The target was an anti-sigma factor antagonist from Bacillota: MPLTVKKQGEKLVASIRGDIDHHSALALRNAIDEAISRFRSKTLVLDFSEVTFMDSSGVGLVLGRYRNICAYGGELELRGLSLRHMKIMKLSGIEKIAKIKGGEENVKAAK

The starting nanobody, numbered sequentially rather than by an antibody scheme, was: QVQLVESGGGLVQPGRSLRLSCAASGYKERFPYMAWYRQAPGKQRELVASIFGETYTEYADSVKGRFTISRDNGKNTVYLQMNSLKPEDTAVYYCNVPPNKYWGQGTQVTVSS

Every structure and binding outcome here was predicted from a modelled interface, and none was measured.

The first round tried P98L, in the binder's CDR3, and predicted affinity rose. Pro98 had only grazed the target's Tyr66, whereas Leu98 lay against Tyr66, Arg67 and Cys70. The longer hydrophobic side chain probably covered this stretch of helix better, even though the binder's Pro99 gave up target Tyr66 and Arg67, and its Asn100 left Ala71. This variant became the working design.

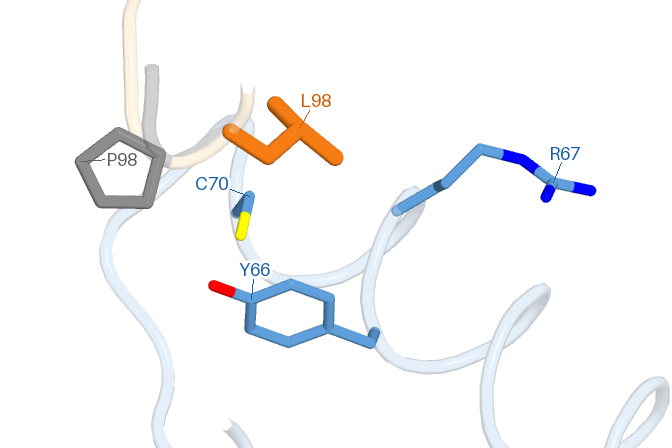
P98L is shown with the old side chain in gray, the new one in orange, and the target's Tyr66, Arg67 and Cys70 in blue. Here and below, any dashes link polar atoms that lie close in one sampled model; the discussion ignores those that don't recur across predictions.

Next came Y56S, in CDR2, and computed binding went down sharply. Tyr56 had rested on the target's Val59 and Leu63 and formed a hydrogen bond to the backbone of Gly60. With serine, the complex could not be modelled reliably, so there were no new contacts to read. Presumably a hydroxyl on so short a side chain could not replace the ring. The working design kept its tyrosine.

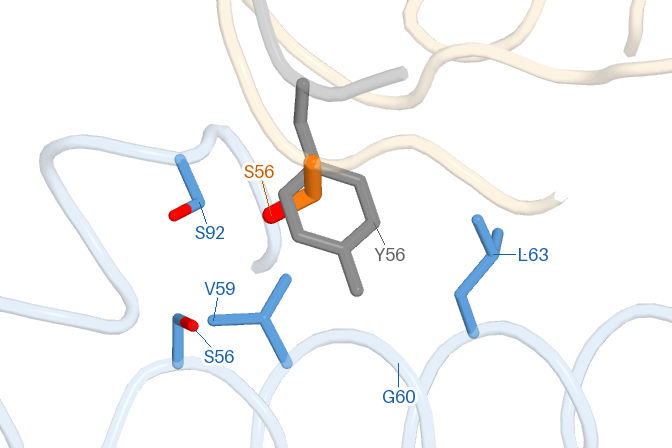
Y56S is shown with target residues Ser56, Val59, Gly60, Leu63 and Ser92.

F52L, also in CDR2, came out far ahead in the prediction. Phe52 had contacted the target's Leu63, Ser92, Gly93, Ile94 and Ile97, and leucine held all of these except Ser92. Nearby, the binder's Tyr33 reached target Leu63, while its Tyr56 picked up Ser92 and lost the hydrogen bond to Gly60. A smaller, more pliable side chain may have fitted this hydrophobic patch better and let its neighbours settle. Leu52 joined Leu98 in the working design.

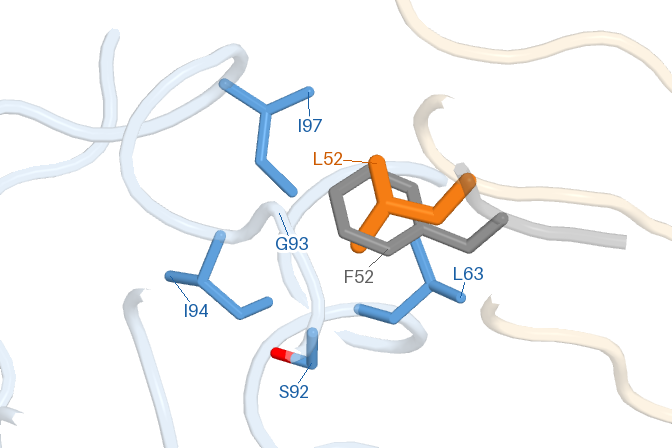
F52L appears among the target's Leu63, Ser92, Gly93, Ile94 and Ile97.

The fourth round made the swap R30P in CDR1, and predicted affinity stayed about level. Neither arginine nor proline made a lasting contact with the target, which probably explained why removing a charge and stiffening the backbone mattered so little. The swap was not carried forward.

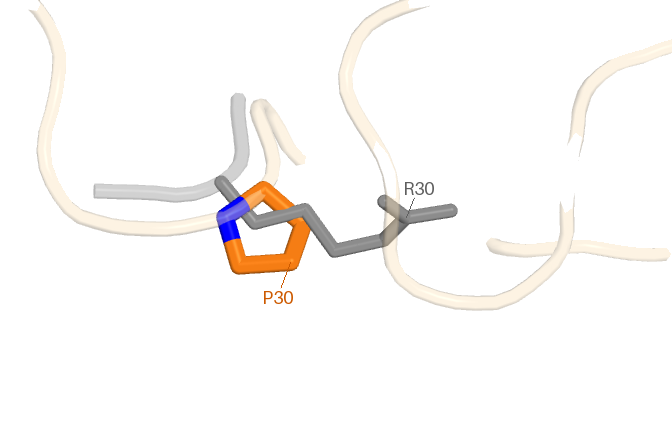
R30P is shown with no target residue near enough to be drawn.

L52A was predicted to impair binding severely. Where Leu52 had nestled against the target's Leu63, Gly93, Ile94 and Ile97, alanine merely brushed Leu63 and Ser92. The nanobody shifted on the target, and its Pro32, Tyr33 and Tyr56 lost their packing against Ile97, Arg67 and Ser92, respectively. A methyl group seemed too small to fill the patch and hold the binder in place, so leucine stayed.

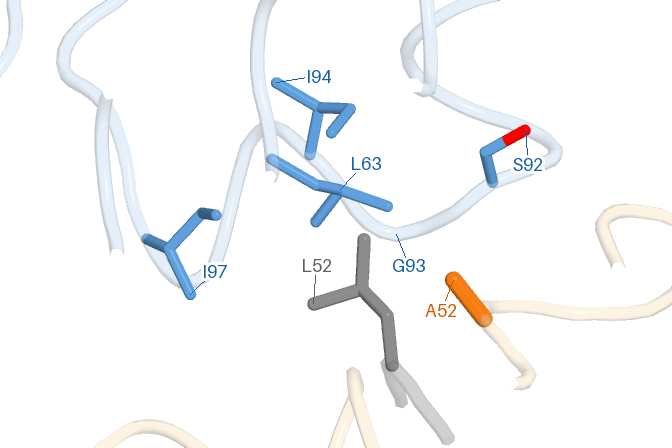
L52A is drawn beside target residues Leu63, Ser92, Gly93, Ile94 and Ile97.

With Y56R, predicted affinity fell steeply. Arginine still reached the target's Val59 and Ser92, but it lost the tyrosine's contact with Leu63, and the binder's Leu52 came away from target Ile97. Length alone was apparently not enough, since a flexible, charged chain offers nonpolar neighbours a poorer surface than a flat ring does. The swap was dropped.

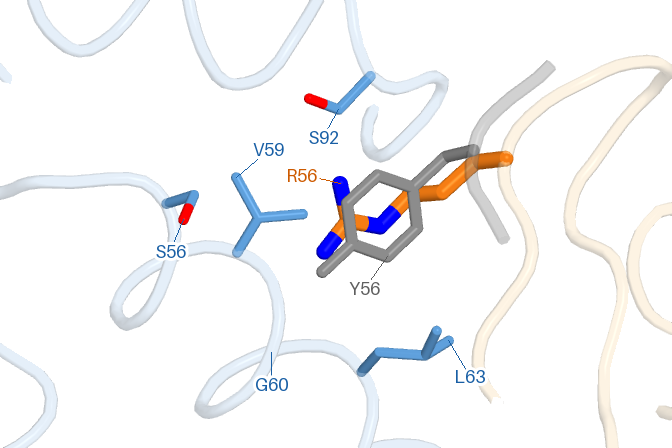
Y56R appears with the target's Ser56, Val59, Gly60, Leu63 and Ser92.

Round seven introduced K101N in CDR3, a swap that was expected to enhance affinity once modelled. Lysine and asparagine both only skimmed the target's Cys70 and Ala71, so the local contacts did not explain the gain. The differences lay elsewhere: the binder's Tyr33 now leaned on target Tyr66, its framework Leu47 on Arg67, and its Glu58 on Leu63. The short, neutral side chain may have helped indirectly, by changing how the nanobody sat. Asn101 entered the working design.

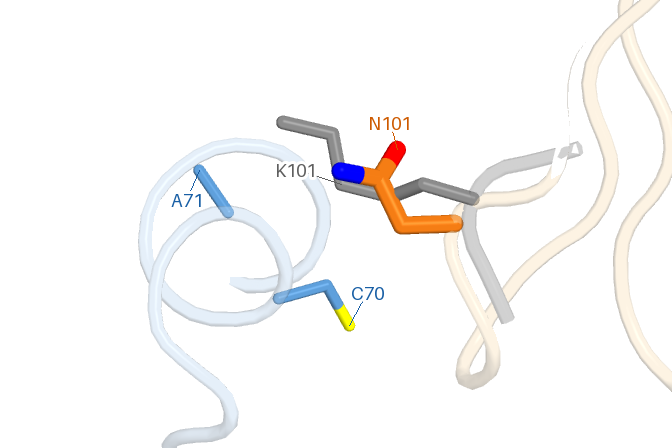
K101N is shown next to the target's Cys70 and Ala71.

L52F then put the original phenylalanine back into CDR2, and the variant came out far behind in the prediction. Leucine's fit against target Leu63, Gly93, Ile94 and Ile97 gave way to a model with no dependable placement of the binder. That left the structural cause uncertain, but the result agreed with the earlier preference for leucine over the bulkier ring. Leu52 was retained.

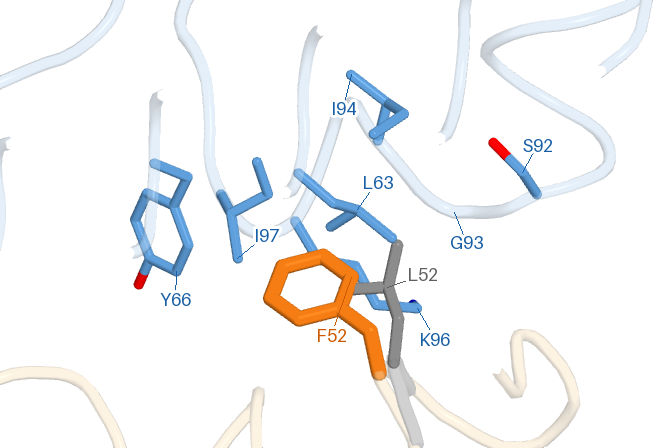
L52F is laid onto the earlier design's pose, with target residues including Leu63, Gly93, Ile94 and Ile97.

The ninth round tried N101M, and computed binding went down. Methionine made fuller contact with the target's Cys70 and Ala71 than asparagine had. Yet the contacts that had arrived with Asn101 all disappeared: binder Tyr33 with target Tyr66, Leu47 with Arg67, and Glu58 with Leu63. Methionine and lysine are both long, and length here may have compromised the seating of the wider interface. The working design kept asparagine.

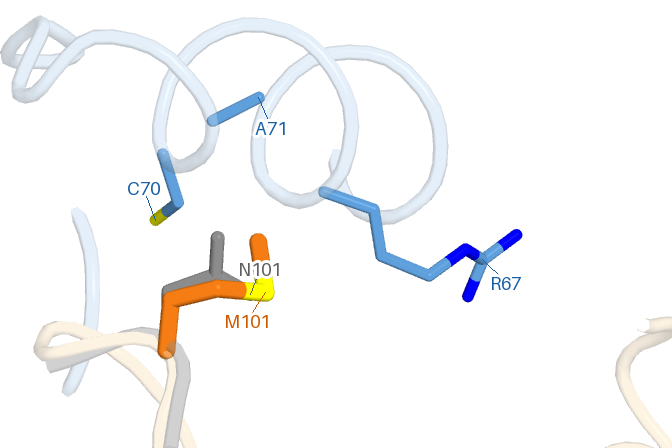
N101M is drawn with target residues Arg67, Cys70 and Ala71.

Y33E, in CDR1, was expected to reduce affinity greatly. Tyr33 had spanned the target's Leu63, Tyr66 and Arg67 and hydrogen-bonded to that arginine. Glutamate kept Leu63 and formed a salt bridge with Arg67, but no longer met Tyr66. The binder's Leu52, Glu58 and Leu98 also parted from target Ile97, Leu63 and Cys70, respectively, although its Tyr56 regained the hydrogen bond to Gly60. The new charge pair apparently could not repay the lost packing, and tyrosine stayed.

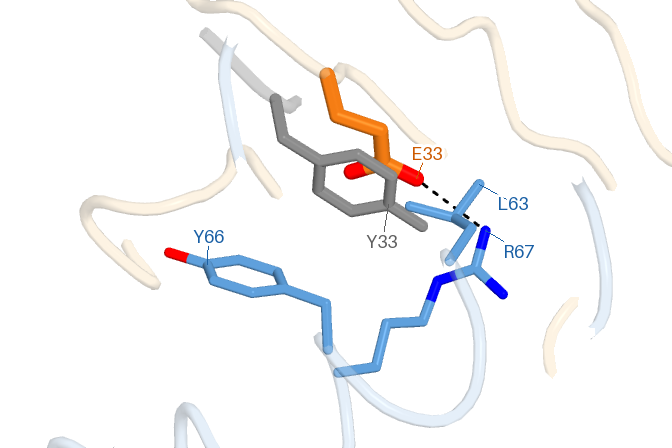
Y33E appears beside the target's Leu63, Tyr66 and Arg67.

Next door, P32L made predicted affinity fall by a wide margin. Pro32 had sat against the target's Lys96 and Ile97. Leucine kept only Lys96, and the binder's Leu52 lost Ile97 as well. Proline's compact ring may have both fitted this spot and held CDR1 in a useful shape, which a larger hydrophobic residue would not necessarily do. The swap was set aside.

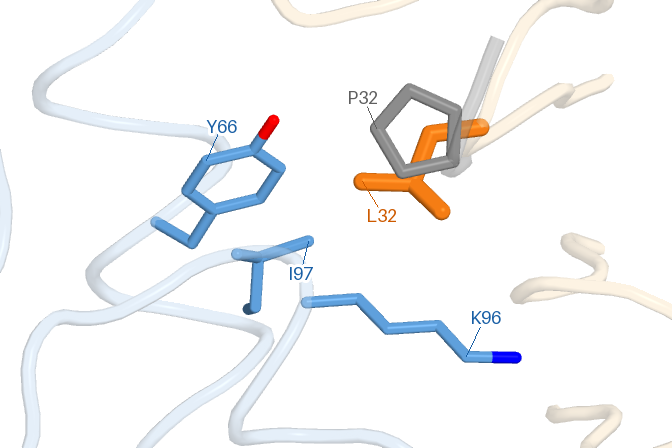
P32L is shown with target residues Tyr66, Lys96 and Ile97.

In round twelve, Y56L was predicted to impair binding. Leucine touched the same target residues as tyrosine, Val59, Leu63 and Ser92, so the contacts alone did not account for the drop. It was milder than the drops with serine and arginine, suggesting that hydrophobic bulk supplied part of what this position needed and an aromatic ring supplied more. Tyr56 remained.

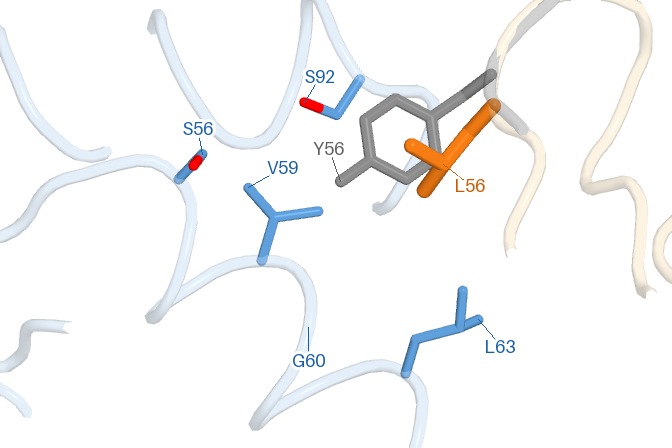
Y56L is drawn among the target's Ser56, Val59, Gly60, Leu63 and Ser92.

Back in CDR3, L98I sent computed binding far down. Isoleucine held on to the target's Tyr66 and Cys70 but lost leucine's contact with Arg67. The binder's Tyr33 also left target Tyr66, while its Tyr56 recovered the backbone hydrogen bond to Gly60. Leucine and isoleucine have the same atoms, so shape was the likely cause: isoleucine branches right beside the backbone, while leucine carries its bulk farther out. The working design was unchanged.

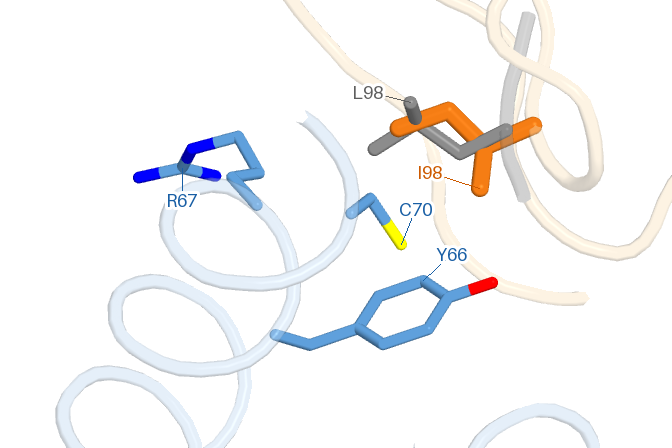
L98I appears against target residues Tyr66, Arg67 and Cys70.

L98V followed, and it finished far behind in the prediction. Of leucine's partners on the target, valine kept only Tyr66. The binder's Tyr33, Leu47 and Glu58 lost their packing against Tyr66, Arg67 and Leu63, respectively, though its Leu52 gained Ser92. Valine shares isoleucine's early branch and is shorter still, which supported the idea that this position needed leucine's shape and reach. Leu98 stayed.

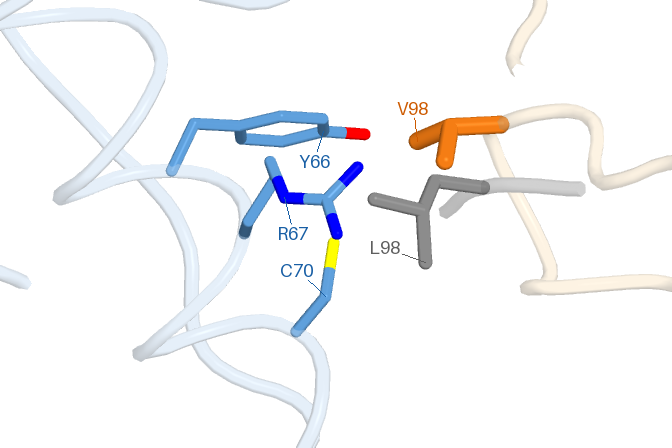
L98V is shown facing the target's Tyr66, Arg67 and Cys70.

With L52I, in CDR2, predicted affinity fell. Isoleucine preserved the contacts with target Leu63, Gly93 and Ile97, but traded Ile94 for Lys96. Moving the branch seemed to steer the side chain away from part of the hydrophobic patch. Together with alanine and phenylalanine, this pointed to a site sensitive to both size and shape, and leucine was kept.

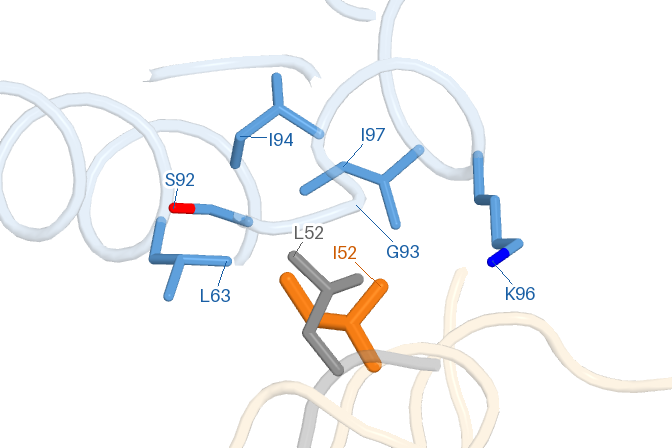
L52I is drawn with target residues including Leu63, Gly93, Ile94, Lys96 and Ile97.

The next swap, E58P in CDR2, was expected to reduce affinity. Glu58 had formed a salt bridge with the target's Arg67 and rested on Leu63. Proline lost the bridge and scarcely reached Leu63, while the binder's Tyr33 slipped off target Tyr66 and its Leu52 off Leu63. The missing charge pair was a plausible cause, perhaps along with proline's constraint on the backbone. The swap was not adopted.

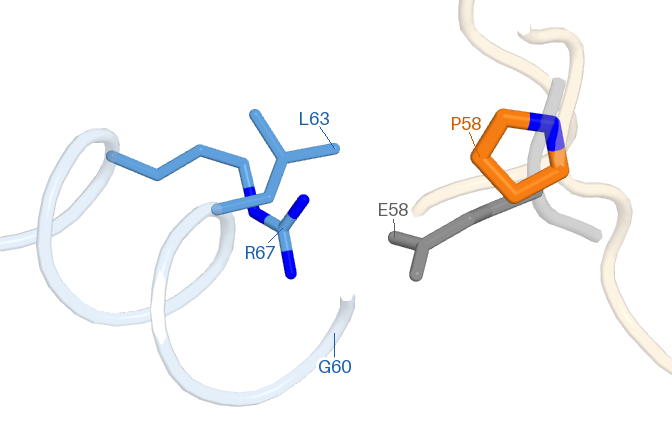
E58P appears near the target's Gly60, Leu63 and Arg67.

At the same position, E58L was predicted to impair binding heavily. No trustworthy arrangement of the complex emerged, so leucine's contacts could not be compared with glutamate's. Like proline, leucine could not form a salt bridge with target Arg67, which suggested that the charge mattered, but why it fared worse than proline was unexplained. Glu58 was kept.

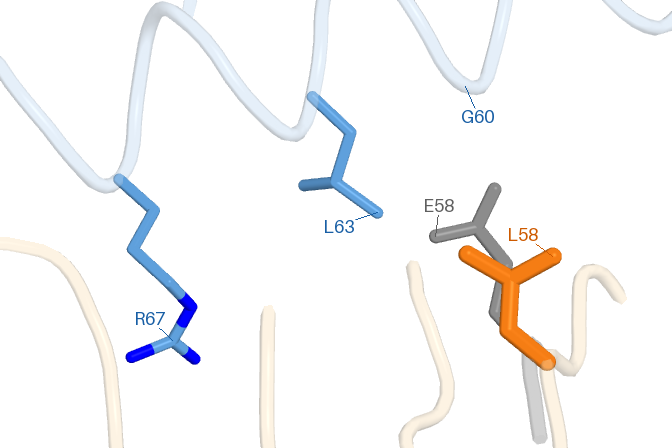
E58L is shown with target residues Gly60, Leu63 and Arg67.

The best design overall was the working design carrying F52L+P98L+K101N. It came out far ahead of the starting nanobody in the prediction, and its interface was modelled with confidence. Its sequence was: QVQLVESGGGLVQPGRSLRLSCAASGYKERFPYMAWYRQAPGKQRELVASILGETYTEYADSVKGRFTISRDNGKNTVYLQMNSLKPEDTAVYYCNVLPNNYWGQGTQVTVSS

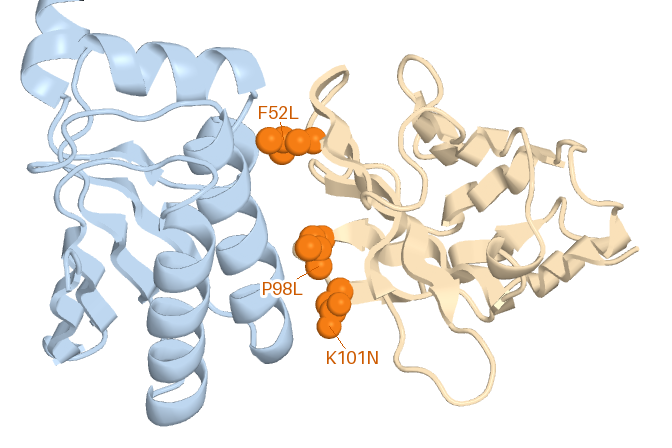
The whole final complex is shown with the target in pale blue, the binder in pale orange, and the side chains changed by F52L+P98L+K101N as orange spheres.

What the predictions favored against this target was closely fitted hydrophobic packing on a mostly helical surface, together with polar partners for its Arg67. Leucine was the best residue tried at binder position 52, against target Leu63, Gly93, Ile94 and Ile97, and at position 98, across Tyr66, Arg67 and Cys70. Tyrosine was preferred at binder position 56, over target Val59, Leu63 and Ser92, and at position 33, where it combined broad packing with a hydrogen bond to Arg67. That arginine also paired with the binder's Glu58 and lay against its Leu47, which was never varied. The predictions also favored a compact proline at binder position 32, beside target Lys96 and Ile97, and a short, neutral asparagine at 101.

In the binder, the predictions argued against shrinking or enlarging Leu52, putting early-branching side chains at 52 or 98, replacing the rings at 32, 33 or 56, removing the charge at 58, and using a long side chain at 101. A new salt bridge or a closer local contact did not raise predicted affinity when packing elsewhere was lost along with it.